Side-chain edits in a nanobody against O-acetyl-ADP-ribose deacetylase

A strand leucine, ringed by the nanobody's aromatic and aliphatic side chains, marked the modelled site on O-acetyl-ADP-ribose deacetylase from Enterobacter cloacae subsp. cloacae. All structures and effects on binding were computed predictions, not measurements.

Target sequence: MKPQIDVIHGDITTMHVDVIVNAANPSLMGGGGVDGAIHRAAGPQLLEACKTVRQQQGECPPGHAVITLAGDLPAKAVIHAVGPIWHGGDRHEASILEEAYRNCLRLAADNGYKTMAFPAISTGVYGYPKAAAATIAVDTVYRYLSLKPMPEKVTFVCFDEETLHLYQRLLTQRGQELEI

Starting nanobody: EVQLLESGGGEVQPGGSLRLSCAASGFTVSSAIMSWYRQAPGKQREWVSTILIGGSTFYAESVKGRFTISRDNAKNTLYLQMSSLRAEDTAVYYCAAVRYPDDDDDDELGSGKVYWGQGTLVTVKP

In silico complex, binder last:
Amino acid sequence: MKPQIDVIHGDITTMHVDVIVNAANPSLMGGGGVDGAIHRAAGPQLLEACKTVRQQQGECPPGHAVITLAGDLPAKAVIHAVGPIWHGGDRHEASILEEAYRNCLRLAADNGYKTMAFPAISTGVYGYPKAAAATIAVDTVYRYLSLKPMPEKVTFVCFDEETLHLYQRLLTQRGQELEI
Amino acid sequence: EVQLLESGGGEVQPGGSLRLSCAASGFTVSSAIMSWYRQAPGKQREWVSTILIGGSTFYAESVKGRFTISRDNAKNTLYLQMSSLRAEDTAVYYCAAVRYPDDDDDDELGSGKVYWGQGTLVTVKP
């Protein structure tokens, strides 16, 4: 099965997909960057849902994800995923980042969501090198969609043109390596 | 085996009232985050109201002061009391629940499961 993966330069808070992924921190209490933008666009009920999750089960550790409904966002739900803070690569950061992407995909599939959008995870304040993180993101999503019927389509939403071209190149390489 | 079944929709005159019900089975309504959404013809689904596990309630600006979300734990039912209805409230109304599993094993943290009902139509005559 050929994966359906798109990449765009845009604003994830405006995506009309079943689920968007939020680059969250373990507290789930919001922050800057895409996390802040998502909370502002969703309205205060998103933070209150996150507080409820926090009260029920504590923090969301790196590599894990939880789902909430999306409030005022066009998406039907938000998956809050926590990536690793970059400490040089010898603290299992690559496997933790892979797990975060895989858990988002599994959670979307478990909830019957066909379309989803990802921001870059861990490449902002968390400091993960952009090319290495993009490689993990593309590889993980490509492999998952090759093996699983759901989600049906993933879109990477890139903040800038350089990141867009990086993701485009990586997707082309994966399509060529897996034979069309 | 979780099911959400909405009822109570129908036609009303502007300024009228309706109460929507969402009967839940397979879980208790007080153990989930419960919401109402609506979708008018040709429009995107929009959030209406949420009641949290602890009982706190939230409303979209367009319905604030006119709609009340509540739940009855004994009947295991979520409600949306709608008053001062307007033509723009015409939509299919959907009940939604997000559950987080009770067992907190390390290998399966409560990441959440979303359930939707089939919807009930509310028509406010022009």

Numbering ran sequentially along each chain, not by an antibody scheme. Each step edited the template, meaning the best binder so far.

Step 1. L109R replaced a CDR3 leucine that lay against target P61 and H64. With this edit, the target was predicted to find the binder a tighter partner, and the variant became the template. The arginine made no stable contact at this stage, so the contacts did not explain the gain.

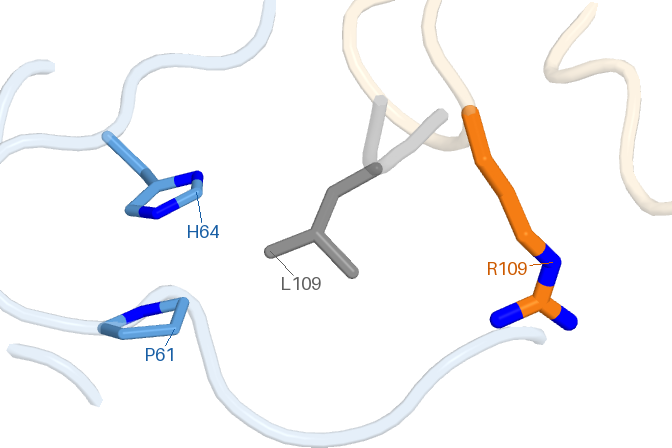
L109R near target P61 and H64, with the old side chain gray, the new one orange and target residues blue. These views use one predicted model apiece and draw its polar contacts as dashes; the description keeps to bonds found in a majority of the models.

Step 2. E108D shortened a CDR3 glutamate that grazed target R106. The variant ranked alongside the template in predicted binding and was not kept. The aspartate formed a salt bridge with R106, whose benefit may have been offset by the cost of shedding water.

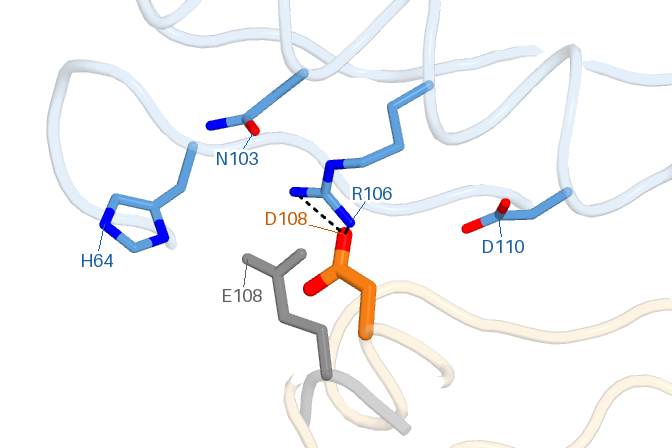
E108D with target H64, N103, R106 and D110.

Step 3. F58I replaced a CDR2 phenylalanine resting on target E48. Judged against the template, the variant's modelled hold was firmer, and the edit was retained. The isoleucine reached both Q45 and E48, suggesting that a branched aliphatic group fitted this target helix better than a flat ring.

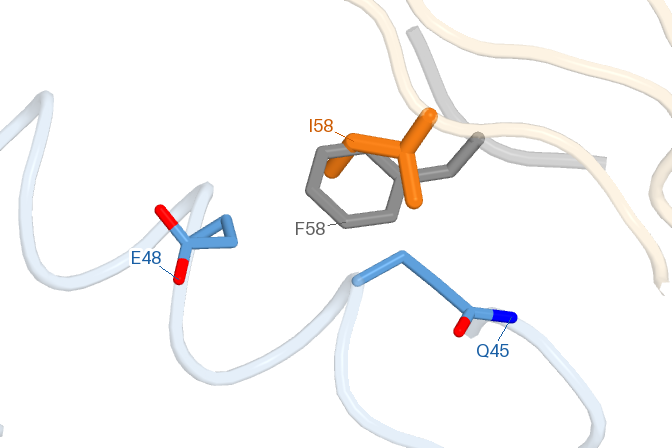
F58I beside target Q45 and E48.

Step 4. I33R, L52I, D106S and G112R were made together. In CDR1, I33 had touched target A49 and T52, and in CDR2, L52 had touched target E48. In CDR3, D106 had brushed target R106, and the G112 backbone had hydrogen-bonded to target N111. Grafting the set onto the template greatly loosened its predicted grip, and it was discarded. No reliable pose emerged. Arginine may have been too bulky at binder position 112 or 33, but no edit was isolated.

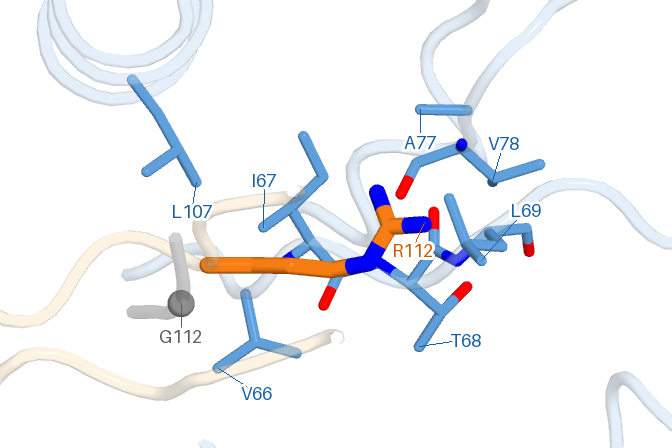
G112R, laid onto the template's pose, with target residues including V66, I67, L69 and L107.

Step 5. S111D changed a CDR3 serine that touched target L107 and shared a backbone hydrogen bond with target I67. Predicted binding weakened sharply, and the serine stayed. The aspartate preserved both contacts and added a salt bridge to target R106, so the contacts alone did not explain the loss. Confining a charge beside L107 may have cost more than the bridge returned.

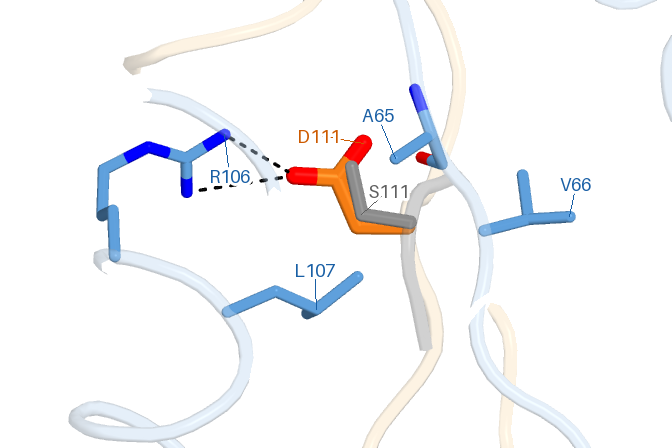
S111D among target A65, V66, R106 and L107.

Step 6. K113R replaced a CDR3 lysine hydrogen-bonded to the backbone of target D110. Following the edit, the complex showed essentially unchanged computed binding, and the template stood. The arginine only skimmed target I67, D110 and N111, while binder E108 gained a salt bridge to target R106 that perhaps compensated for the lost bond.

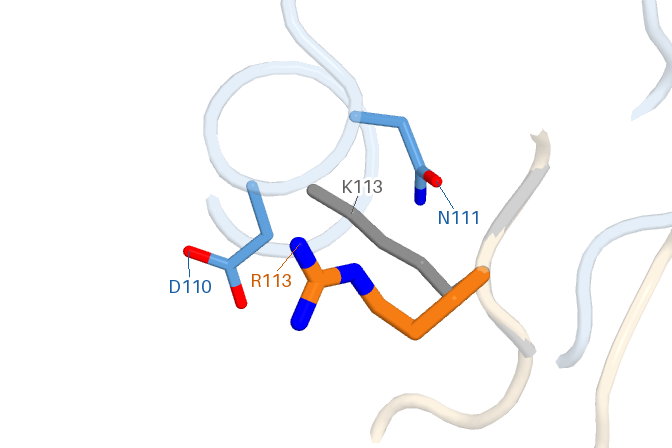
K113R beside target D110 and N111.

Step 7. S111L again replaced the serine that met the target's I67 backbone and L107. The target was predicted to find this binder a much looser partner, and the edit was dropped. The leucine lost the backbone bond and made only glancing contact with target Q57, A65 and L107. Together with the aspartate result, this suggested little room for a larger side chain, whether charged or hydrophobic.

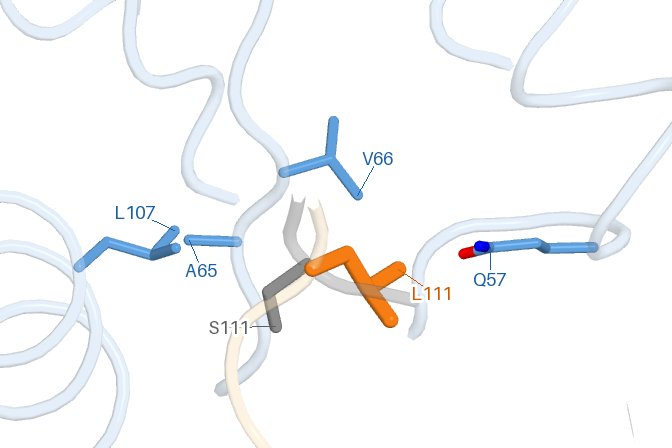
S111L among target Q57, A65, V66 and L107.

Step 8. S56G in CDR2 was combined with R99T, E108R and G110A in CDR3. Binder S56 and R99 had lacked stable contacts, E108 had grazed target H64 and R106, and the G110 backbone had hydrogen-bonded to target Q57. The variant ranked above the template in predicted binding, and all four edits were carried forward. G56 and T99 likewise made no lasting contact. R108 lay along target Q57 and bonded to its backbone, while A110 traded the glycine's bond for packing against target N103 and L107. Either new contact could have helped, but the contributions were not separated.

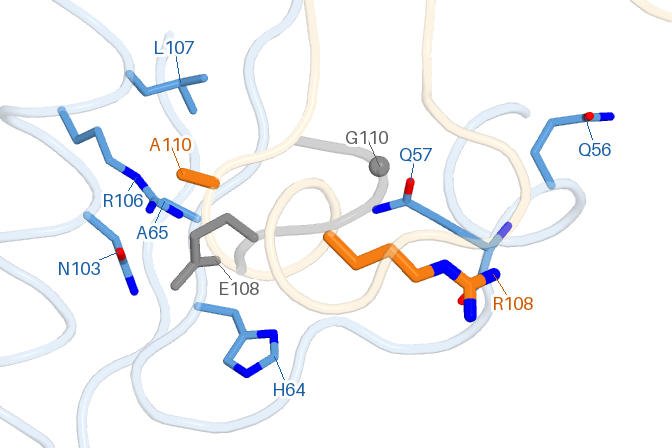
E108R and G110A with target residues including Q57, H64, N103 and L107.

Step 9. S35Y enlarged a CDR1 serine that scarcely reached target L69. Against the template, the modelled hold was neither firmer nor looser, and the edit was left out. The tyrosine pressed on L69, but binder Y37 lost its hydrogen bond to the target G71 backbone, possibly an even trade.

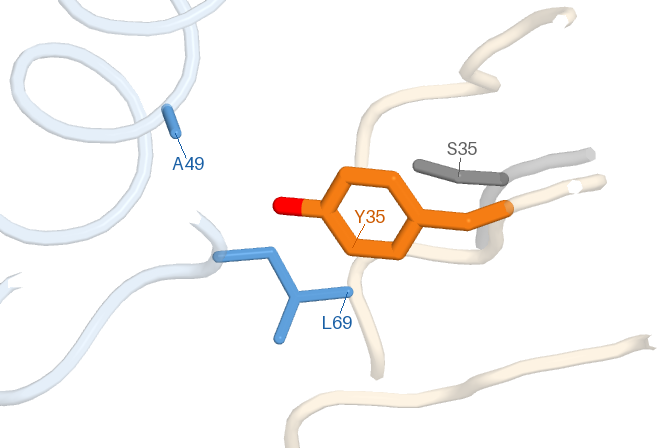
S35Y near target A49 and L69.

Step 10. I53H replaced a CDR2 isoleucine seated on target T52 and Q56. Grafting it onto the template loosened the predicted grip, so the isoleucine remained. The histidine retained only the T52 contact; its flat, polar ring probably covered this stretch of helix less well.

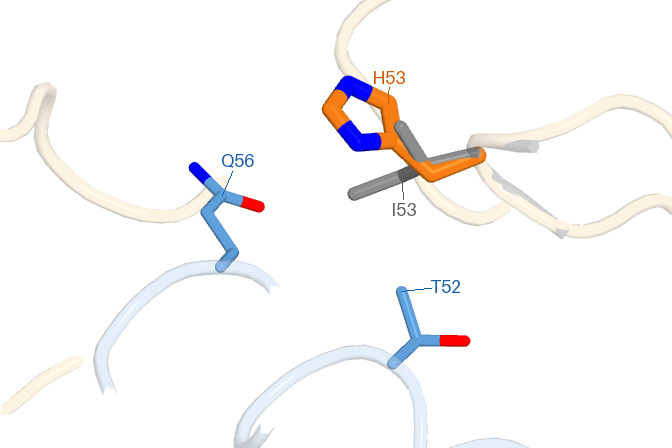
I53H beside target T52 and Q56.

Step 11. R108S removed the CDR3 arginine that lay along target Q57 and bonded to its backbone. Computed binding held steady, and the template was retained. The serine merely brushed target H64, and binder V114 lost its contact with target L69. The arginine's interactions therefore appeared dispensable.

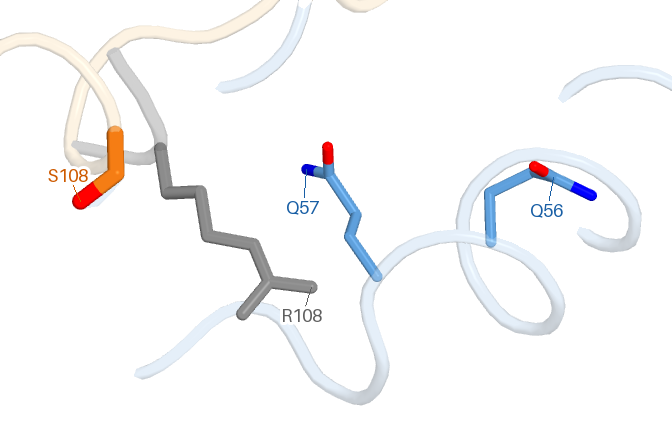
R108S near target Q56 and Q57.

Step 12. I33L exchanged the CDR1 isoleucine on target A49 and T52 for its isomer. Afterwards, the complex showed about the same predicted binding, and the edit was not adopted. The leucine touched the same residues, suggesting that this patch accepted either branching pattern.

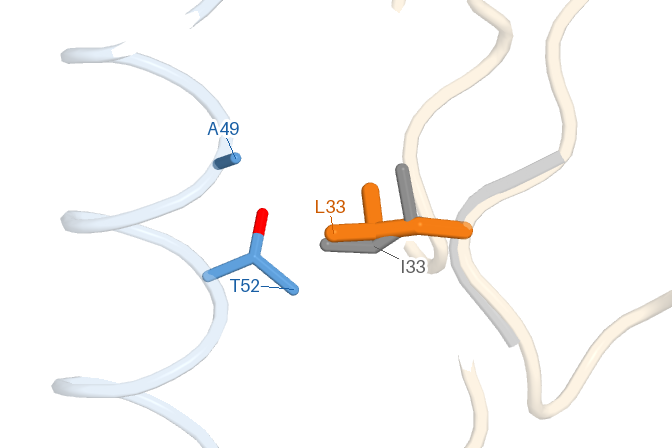
I33L beside target A49 and T52.

Step 13. R109Y, A110V, S111Q and K113N altered CDR3 together. In the template at this point, R109 touched target H64, shared a backbone bond with A65 and formed a salt bridge with E99. A110 met target N103 and L107, and K113 bonded to the target D110 backbone. S111 hydrogen-bonded to target Q57, touched V66 and paired its backbone with A65 and I67. The target was predicted to find this variant a far looser partner, and it was rejected. Y109 spread across target residues including V53, P61 and H64, but the salt bridge and both backbone bonds to A65 disappeared. The V110 backbone bonded to target Q57, Q111 kept the I67 bond, and N113 made only faint contacts. Binder I53 and V114 also lost target Q56 and L69, respectively. The added bulk plausibly shifted the loop, although no single edit could be blamed.

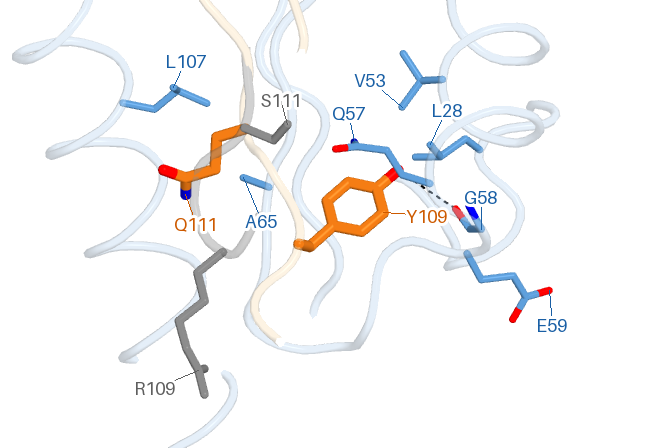
R109Y and S111Q, with the old binder laid onto the new pose, near target V53, Q57, A65 and L107.

Step 14. V98I, S111N, G112T and K113H were combined in CDR3. V98 had rested on target L69, S111 had paired with target A65 and I67, and G112 and K113 had bonded to target N111 and D110, respectively. The variant ranked far below the template in predicted binding and was set aside. It could not be placed on the target with confidence. Crowding at binder positions 111 and 112 was a possible cause.

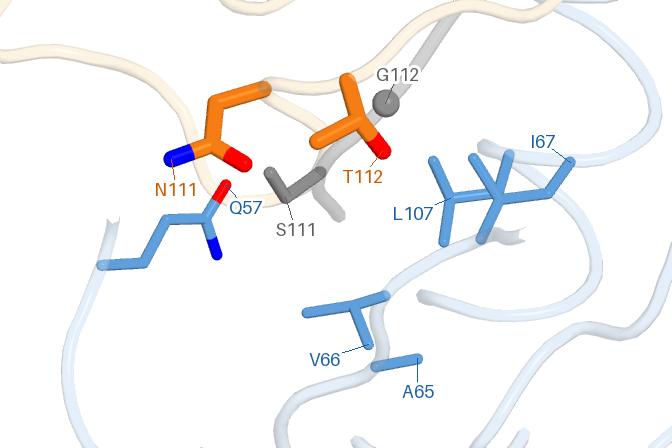
S111N and G112T with target Q57, A65, V66, I67 and L107.

Step 15. I53Q in CDR2 accompanied R109N, A110S and G112F in CDR3. On the target, I53 had contacted T52 and Q56; R109 had engaged H64, A65 and E99; A110 had met N103 and L107; and G112 had bonded to N111. Judged against the template, the modelled hold was far looser, and the edits were not kept. The pose was too uncertain to assign contacts. Every variant replacing G112 shared this result, hinting at a need for glycine, although that position was never edited alone.

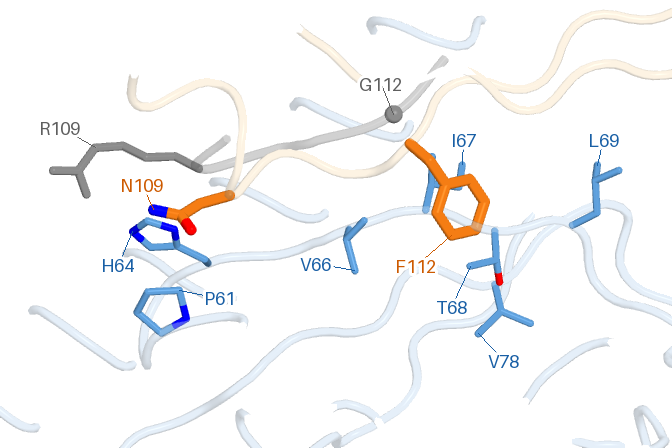
R109N and G112F, laid onto the template's pose, with target residues including P61, H64, I67 and L69.

The best design came from step 8 and carried S56G, F58I, R99T, E108R, L109R and G110A. Its predicted binding was far better than that of the starting nanobody, and its interface was modelled with confidence.

Final nanobody: EVQLLESGGGEVQPGGSLRLSCAASGFTVSSAIMSWYRQAPGKQREWVSTILIGGGTIYAESVKGRFTISRDNAKNTLYLQMSSLRAEDTAVYYCAAVTYPDDDDDDRRASGKVYWGQGTLVTVKP

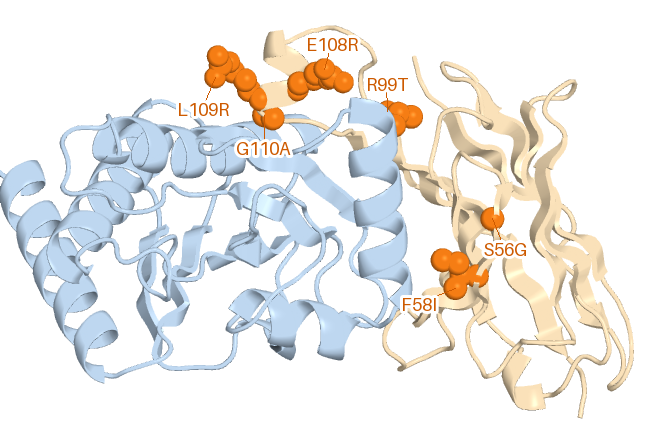
The final complex, with the target pale blue, the binder pale orange and side chains that differ from the start as orange spheres.

Overall, the predictions favored a CDR3 whose backbone paired with the target strand at A65 and I67. This went with arginine at binder position 109 and small residues after it: A110, G112 and, on the most direct evidence, S111. Binder Y37, V98, V114 and W116 supplied hydrophobic surface around target L69, while Y100 bonded to the target I67 backbone. Along the target helix from Q45 to Q56, the favored design used aliphatic side chains at binder positions 33, 52, 53 and 58, with isoleucine preferred over histidine at 53 and over phenylalanine at 58. Binder positions 108 and 113 tolerated the single edits tried, and salt bridges to target R106 brought no predicted gain. The predictions argued most strongly against added bulk or negative charge at binder position 111 and, less certainly, against replacing the glycine at 112.